# Mutating a minibinder against a RelE/ParE family toxin

The target was a type II toxin-antitoxin system RelE/ParE family toxin from Chitinophagaceae.

Target sequence: MAFKYILLEGAQIDYEESLQWYTVRSGTAAVNFIKAMEAAMNLICANPKRWRNKYKNYHELGLRKYPFSIIYIIDAEKELVIVTSVYHHRRTPKKRYNK

Starting binder, 94 residues: MEKKKKIAKAVAAGLRIHAKWRQSEGGELLSDIFEEIKKFLEYLKKLKDVKDSNGELLLYFKEMLERLKKAAKGNEEAIKLIDEAIEIIDKLLQ

Predicted structure:
Amino acid sequence: MAFKYILLEGAQIDYEESLQWYTVRSGTAAVNFIKAMEAAMNLICANPKRWRNKYKNYHELGLRKYPFSIIYIIDAEKELVIVTSVYHHRRTPKKRYNK
Amino acid sequence: MEKKKKIAKAVAAGLRIHAKWRQSEGGELLSDIFEEIKKFLEYLKKLKDVKDSNGELLLYFKEMLERLKKAAKGNEEAIKLIDEAIEIIDKLLQ
Repeated sequence: MAFKYILLEGAQIDYEESLQWYTVRSGTAAVNFIKAMEAAMNLICANPKRWRNKYKNYHELGLRKYPFSIIYIIDAEKELVIVTSVYHHRRTPKKRYNK
Repeated sequence: MEKKKKIAKAVAAGLRIHAKWRQSEGGELLSDIFEEIKKFLEYLKKLKDVKDSNGELLLYFKEMLERLKKAAKGNEEAIKLIDEAIEIIDKLLQ
């Protein structure tokens, strides 16, 4: 019963830039970041409506040990999670929901 | 720090393969996954020495490529590119 997911291009770029930041500092940290992102995506896809709906139809799941949140919307008819951004907590709230 | 920028570019390309394949749920190779493998290979060819924890990151992508090769069964061109990328990673890890 798990949903499928896609990353919009903006979210893919967010993810790549965040990973690059870890990569230039520590390859081990980069691997752990990927694993944390995959675990978070699995949690979202298993129960997309469980996580907070803070702004319009956007949901958010924060990574436990990282300063990032996954921002997504739900297409219930297609059983699809649409990741719109991977937001760093130091960014302004409007940028995290910009599209 | 040009060496770190090259590694970062290769890693970004590898992540895009992983993400696109994860979104296909490990199904058949789509043409855009195949193009991302080509980009990843181009970035890997530019790397020389990868040591320390960045070797662990390359090993992570090698393991992803091994699984992707199984999904590419019957696609000889894709398998050739994947094998070439794995070989470069193996040499970098030595």

None of these binders was made or tested, so every structure and binding effect is a prediction.

## R16L

Binder Arg16, in helix 1, formed salt bridges with target Glu9 and Glu16 and lay against target Gln12. Introducing R16L greatly decreased predicted affinity, and the starting binder remained the working design. The mutant could not be placed reliably on the target. Leucine cannot pair with carboxylates, so this acidic patch probably needs a positive partner.

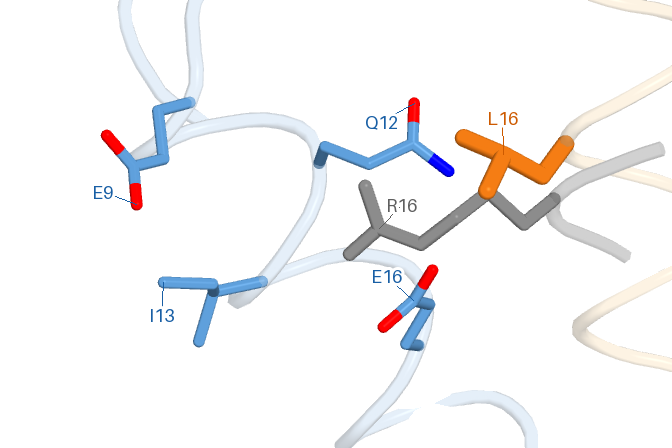
R16L near target Glu9, Gln12 and Glu16, with the old side chain gray, the new one orange and target residues blue. Each close-up shows one of several predicted models, with close polar atoms joined by dashes; a bond that most other predictions lack is treated as absent in the text.

## L29M

Binder Leu29 sat in a loop with no lasting target contact. For this binder, L29M was predicted to help binding, and the mutant became the working design. Met29 also stayed off the target, although binder Leu15 now reached target Ile34. Any benefit was presumably indirect; the contacts do not establish its cause.

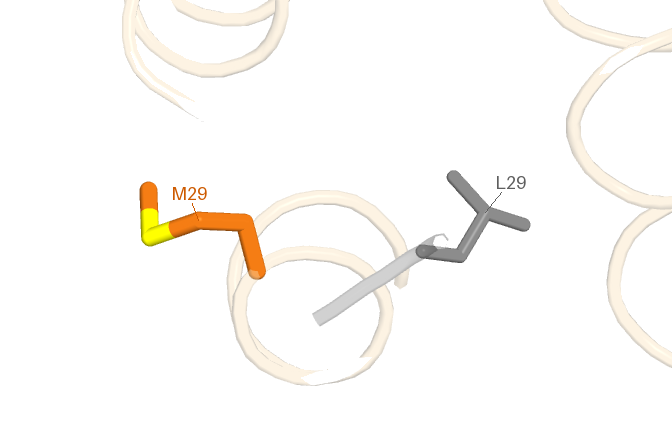
L29M, with the old binder overlaid on the new pose and no target residue close enough to draw.

## H18Y

Binder His18, in helix 1, touched target Glu38 and hydrogen-bonded to it. H18Y sharply weakened modelled binding and was dropped. Tyrosine kept both interactions and binder Lys4 gained a hydrogen bond to the target Val24 backbone, but binder Leu15 lost target Ile34. The larger ring may have disturbed nearby packing.

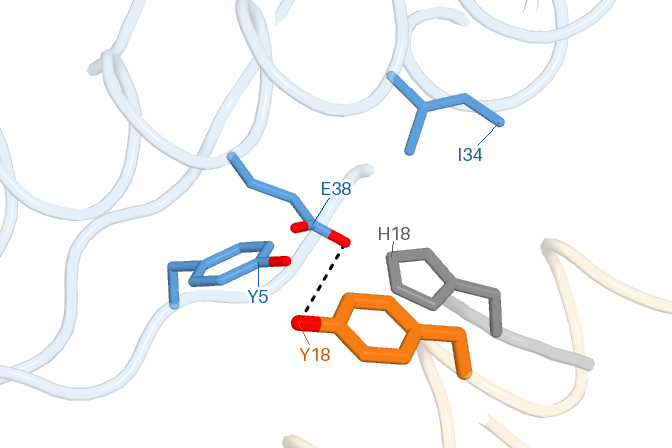
H18Y beside target Tyr5, Ile34 and Glu38.

## L15H and L57V

Binder Leu15, in helix 1, nestled among target Tyr15, Glu16, Leu19 and Ile34, while binder Leu57, in helix 3, covered target Gly27, Ala30 and Val31. With L15H and L57V, the binder was expected to bind far more loosely than the working design. His15 hydrogen-bonded to target Tyr15 but lost Glu16, and the shorter Val57 missed target Ala30. Either change could have loosened the hydrophobic fit.

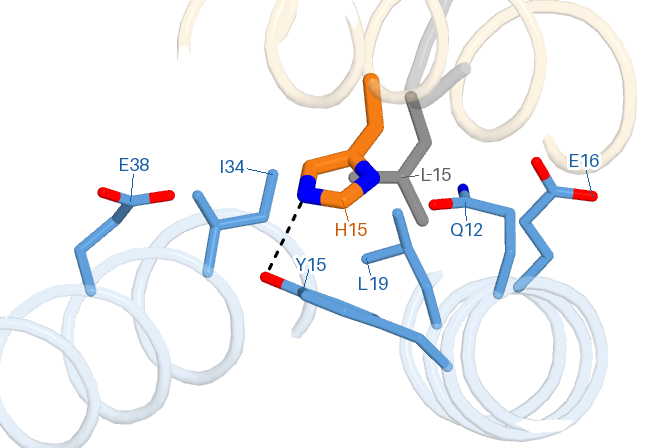
L15H among target Tyr15, Glu16, Leu19 and Ile34.

## L15Y and H18Y

This mutant put tyrosines in place of binder Leu15, in its largely hydrophobic site, and His18, beside target Glu38. The pair was predicted to be highly detrimental and was discarded. Tyr18 kept its interactions with target Glu38, but the new residue 15 touched only target Tyr15. Since H18Y had already fared badly alone, the share due to L15Y was unclear.

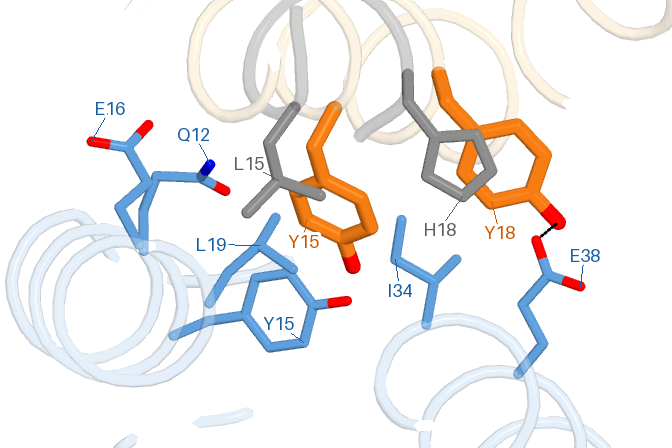
L15Y and H18Y near target Tyr15, Leu19, Ile34 and Glu38.

## L15F and L57M

Both binder leucines were replaced again, Leu15 by target Tyr15 and Leu19, and Leu57 by target Ala30 and Val31. Introducing L15F and L57M greatly lowered computed affinity, so neither was kept. No dependable binding pose emerged. Both replacements are hydrophobic, which suggests that shape matters at one or both sites.

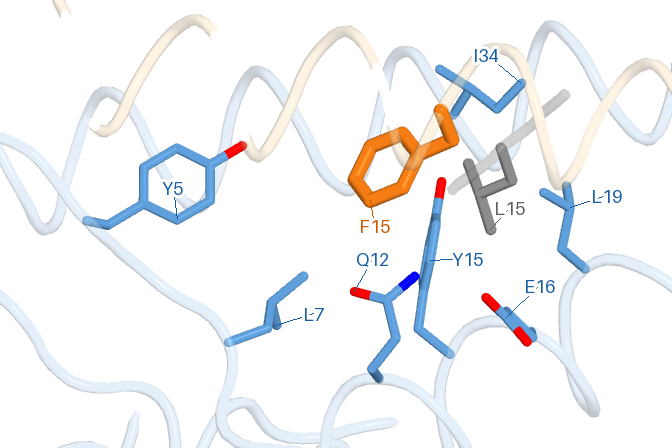
L15F near target Tyr15, Glu16, Leu19 and Ile34.

## L15I and E56R

Alongside binder Leu15, this mutant changed Glu56, a helix 3 residue that touched and hydrogen-bonded to target Thr28. L15I with E56R was predicted to hinder binding severely and was set aside. Ile15 retained only target Tyr15, while Arg56 touched target Thr28 and Val31 without the hydrogen bond. Isoleucine branches closer to the backbone than leucine and may fit poorly, but the lost bond could also have contributed.

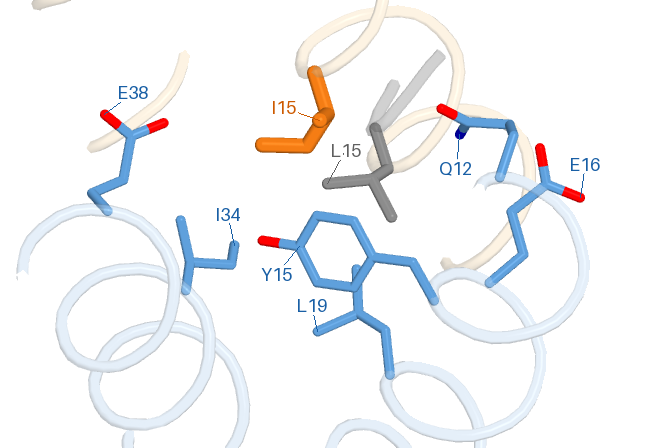
L15I near target Tyr15, Glu16, Leu19 and Ile34.

## K4Q and Q23A

At opposite ends of helix 1, binder Lys4 grazed target Val24 and binder Gln23 rested on the target strand at Tyr5 and Ile6. K4Q with Q23A weakened predicted binding and was not kept. Both new residues only brushed the target. Binder Val11 also lost target Thr23, and binder Arg22 lost its salt bridge to target Glu38. Alanine was plausibly too short for the strand, though its effect was not isolated.

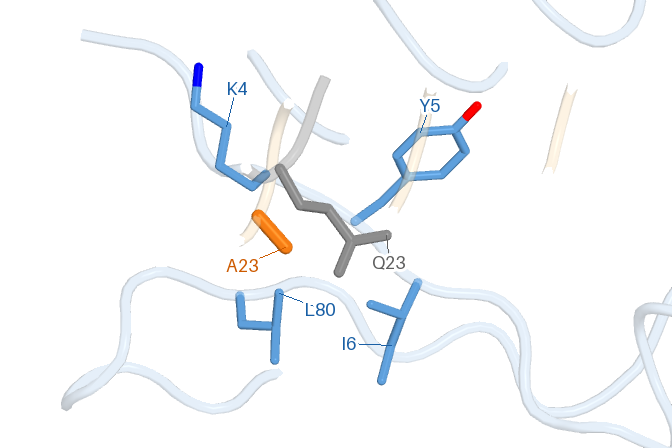
Q23A near target Lys4, Tyr5 and Ile6, with the old binder overlaid on the new pose.

## E25D and L57Y

Binder Glu25, in a loop, lay against target Lys4 and formed a salt bridge with it; binder Leu57 covered target Gly27, Ala30 and Val31. With E25D and L57Y, the binder was expected to hold the target much more loosely, and both were dropped. Asp25 kept just the salt bridge, and Tyr57 just target Gly27. Several contacts shifted elsewhere, perhaps because the ring was too bulky for this patch of small residues.

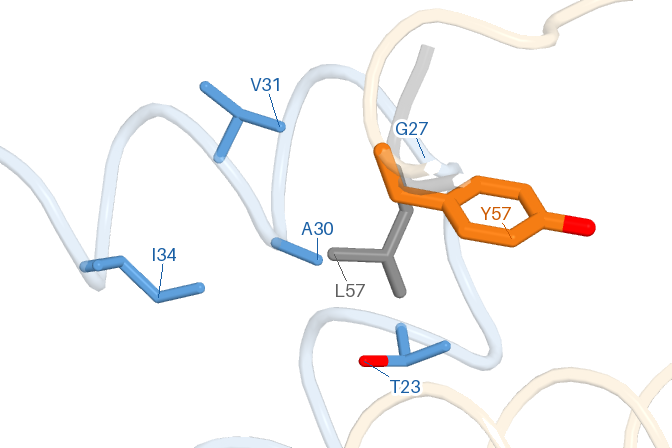
L57Y near target Thr23, Gly27, Ala30 and Val31.

## Q23N and E25R

Binder Gln23 and Glu25 both faced the target strand, at Tyr5 and Ile6 and at Lys4, respectively. Together, Q23N and E25R were predicted to be very damaging, leaving the working design unchanged. Asn23 reached only target Ile6, and Arg25 made no lasting contact. Shortening the amide and placing a positive charge near a lysine could each have loosened this edge.

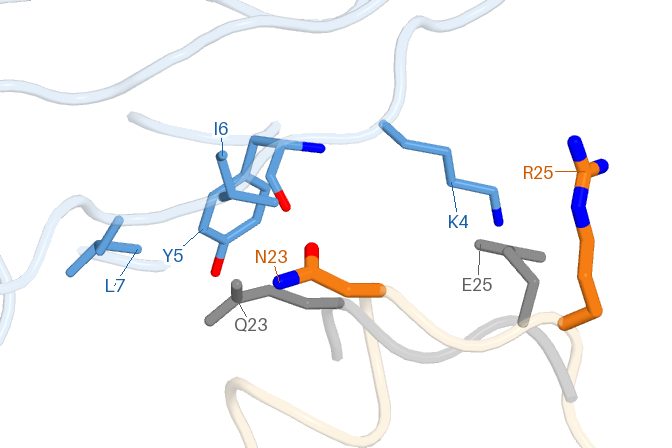
Q23N and E25R by target Lys4, Tyr5, Ile6 and Leu7.

## L15Y

Here binder Leu15, among target Tyr15, Glu16, Leu19 and Ile34, was changed alone. Introducing L15Y greatly decreased predicted affinity, and leucine stayed. Tyrosine lost target Glu16 but still touched the others. This isolated a cost at position 15, probably because a broad, rigid ring fits the site less well than leucine.

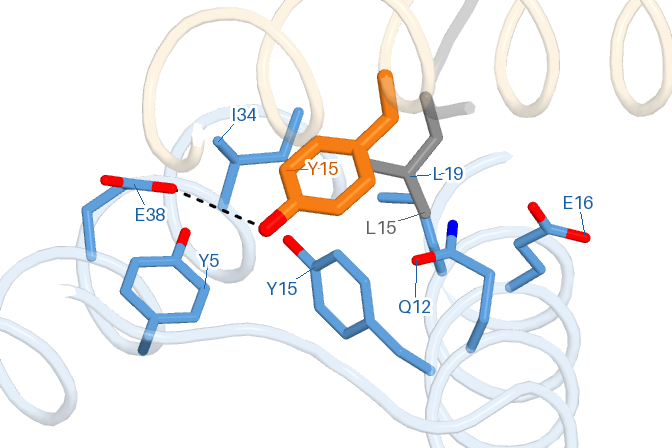
L15Y among target Tyr15, Glu16, Leu19 and Ile34.

## A19N and D49K

Binder Ala19, in helix 1, only skimmed target Leu7 and Gln12, and binder Asp49 sat in a loop without steady target contact. A19N with D49K was predicted to help binding, and this mutant became the working design. Asn19 hydrogen-bonded to target Gln12 and leaned on target Tyr15, while Lys49 stayed off the target. Binder Ala8 and Asn54 gained contacts with target Thr23, although binder Val11 lost that residue and Leu15 lost target Ile34. Asparagine plausibly filled a polar gap, but the charge reversal may also have mattered.

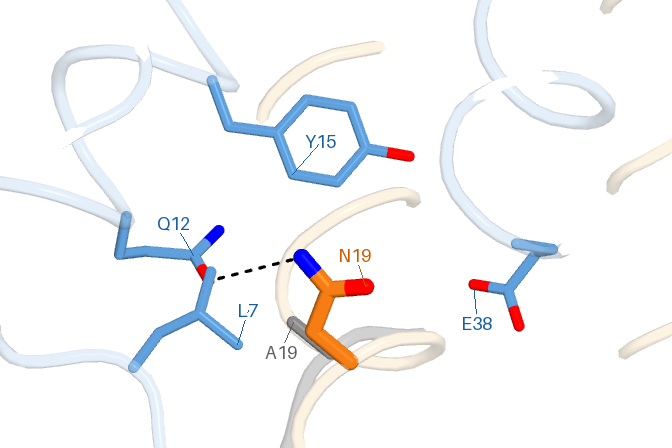
A19N beside target Leu7, Gln12 and Tyr15.

## L44K

Binder Leu44, in helix 2, had no persistent target contact. L44K greatly weakened computed binding and was discarded. Lys44 did not engage the target either, but binder Asn54 and Leu57 lost target Thr23 while binder Val11 regained it. The leucine may support the binder's helical bundle, a role that a charged side chain would fill poorly.

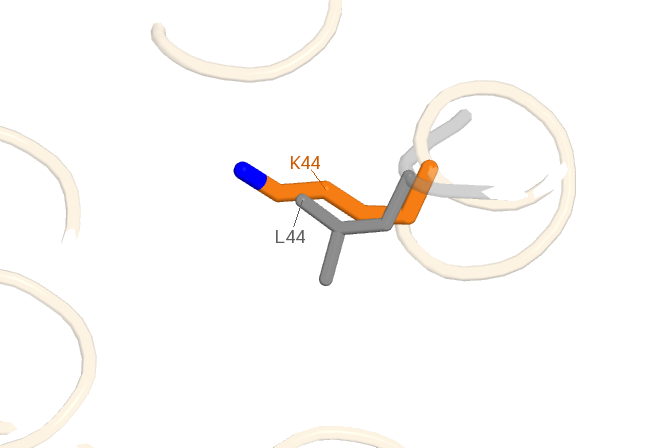
L44K, with no target residue close enough to draw.

## K4D and A8M

Early in helix 1, binder Lys4 touched target Val24, and binder Ala8 touched target Gln20 and Thr23. With K4D and A8M, the binder was expected to bind more tightly, and it became the working design. Asp4 still met target Val24. Met8 spanned target Gln20 and Val24, its backbone hydrogen-bonding to Gln20. Binder Ile7 and Val11 gained target Thr23, and binder Asn19 gained target Leu7, while binder Ala12 lost target Gln20. Methionine probably covered more surface, and aspartate can stabilize the start of a helix, but neither was tried alone.

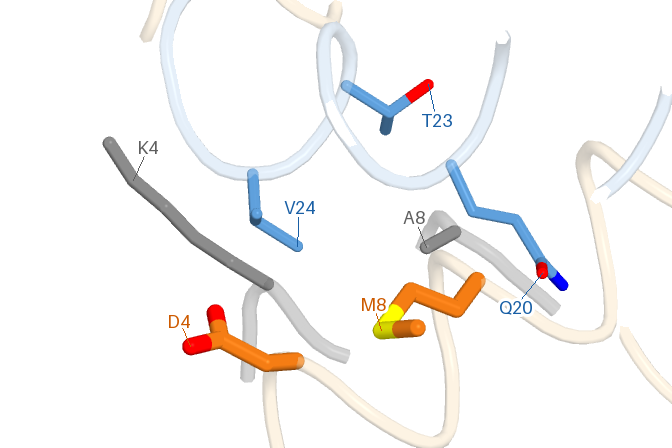
A8M and K4D against target Gln20, Thr23 and Val24.

## Q23I

In this working design, binder Gln23 touched target Tyr5 and Ile6 and hydrogen-bonded to the target Leu7 backbone. Q23I was predicted to be strongly detrimental and was dropped. Ile23 only grazed the strand, and binder Asn19 lost target Leu7. Isoleucine lacks glutamine's reach and polar tip, both likely useful against an exposed strand backbone.

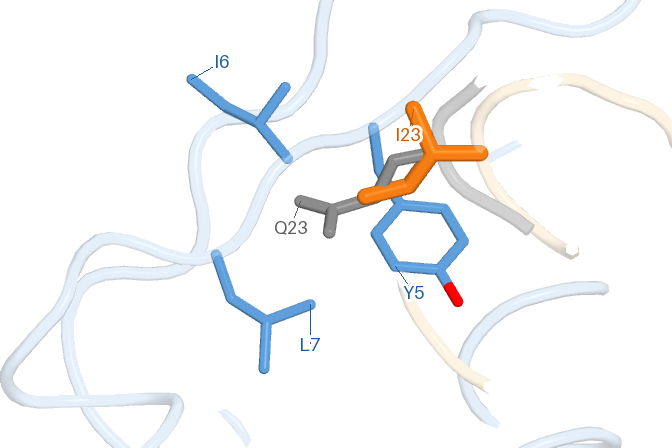
Q23I beside target Tyr5, Ile6 and Leu7.

## L15D and Y60F

Binder Leu15 now contacted target Tyr15, Glu16 and Leu19, while binder Tyr60, in helix 3, lay on target Val31 and Ile34. Introducing L15D and Y60F greatly reduced predicted affinity, so neither was kept. Phe60 held its contacts and added target Lys35. Asp15 hydrogen-bonded to target Tyr15 and touched Leu19 and Ile34 but lost Glu16, and binder Arg16 lost target Glu9 and Gln12. Burying a carboxylate near target Glu16 seems the likelier cause, though the pairing leaves this unproven.

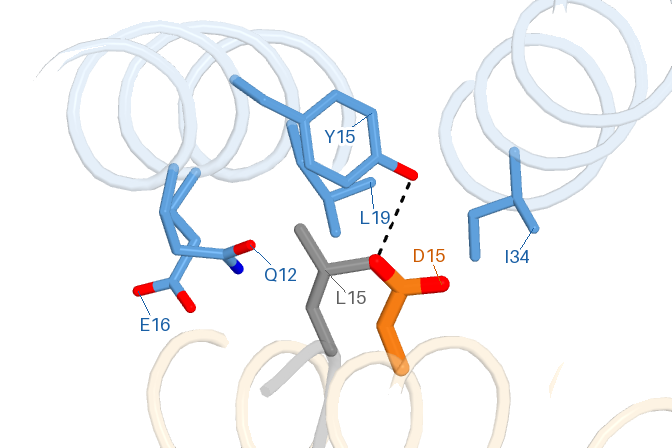
L15D among target Tyr15, Glu16, Leu19 and Ile34.

## Q23E

This mutant replaced the amide of binder Gln23, which engaged target Tyr5, Ile6 and Leu7, with a carboxylate. Q23E was predicted to hinder binding, less severely than Q23I, and was not kept. Glu23 preserved target Ile6 and the bond to the Leu7 backbone but lost Tyr5. Binder Val11 and Asn19 also lost target Leu19 and Leu7, respectively. Length and polarity apparently supplied part of the fit, with the neutral amide suiting it better.

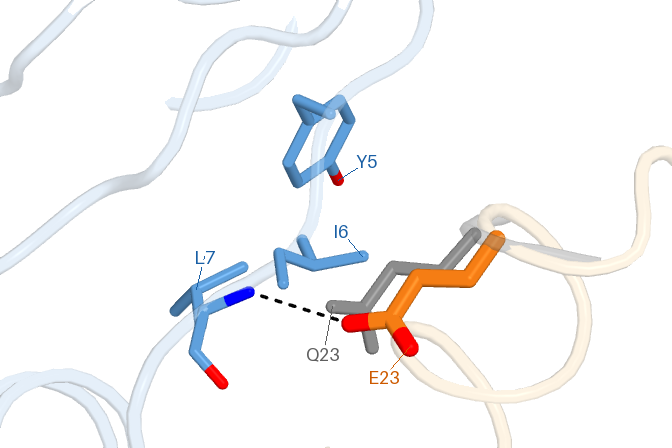
Q23E beside target Tyr5, Ile6 and Leu7.

## D4F and H18Y

Binder Asp4 touched target Val24, and binder His18 touched target Glu38. D4F with H18Y sharply weakened modelled binding and was dropped. Phe4 made no lasting contact, binder Ile7 and Val11 lost target Thr23, and binder Met8 lost its hydrogen bond to target Gln20. Tyr18 hydrogen-bonded to target Glu38, as in the earlier mutants that fared badly, so D4F's own cost remained uncertain.

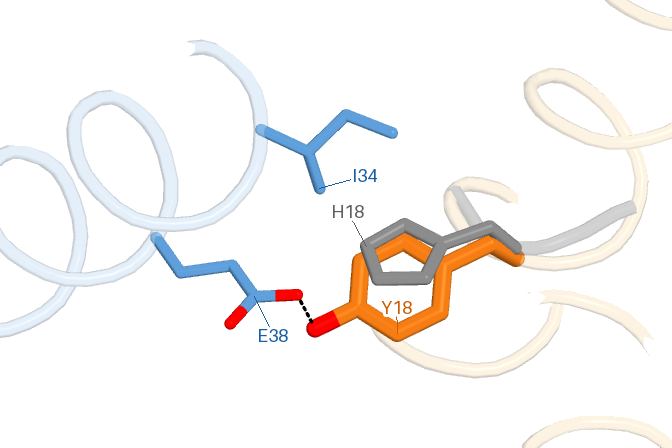
H18Y beside target Ile34 and Glu38.

## What the predictions favor

The best design carried K4D, A8M, A19N, L29M and D49K. It had a confidently modelled interface and was predicted to bind far better than the starting binder.

Final sequence: MEKDKKIMKAVAAGLRIHNKWRQSEGGEMLSDIFEEIKKFLEYLKKLKKVKDSNGELLLYFKEMLERLKKAAKGNEEAIKLIDEAIEIIDKLLQ

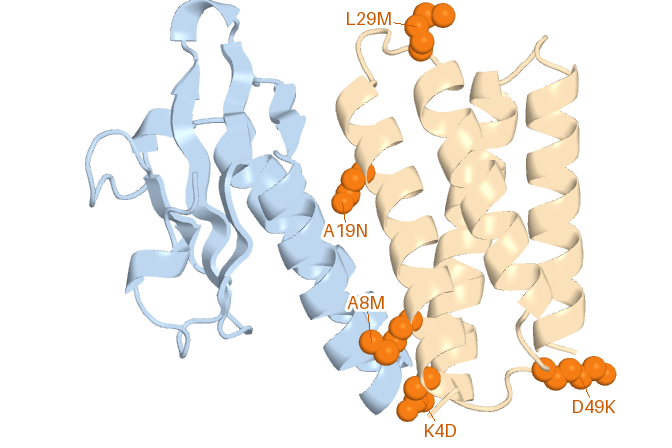
The final complex, with the target pale blue, the binder pale orange and side chains that differ from the start as orange spheres.

The predictions favor a hydrophobic center on binder helices 1 and 3. Leucine suited binder position 15, against target Tyr15 and Leu19, and every mutant replacing it fared far worse. Binder Leu57 and Tyr60 covered target Ala30, Val31 and Ile34, while binder Ile7, Met8 and Val11 lined target Leu19 to Val24. Replacements at 8, 57 and 60 came only in pairs, so those preferences are less certain.

Around that center, the models favor matched polar groups: binder Arg16 for target Glu9 and Glu16, glutamine at 23 for the target strand, and probably asparagine at 19 for target Gln12. Binder Arg22, never mutated, paired with target Glu38 and Asn42, and binder Ser53, Asn54 and Glu56 hydrogen-bonded around target Gly27 and Thr28.

The predictions argue against tyrosine at binder positions 15 or 18, leucine at 16, isoleucine or glutamate at 23, and lysine at 44, even though that last position lay outside the interface.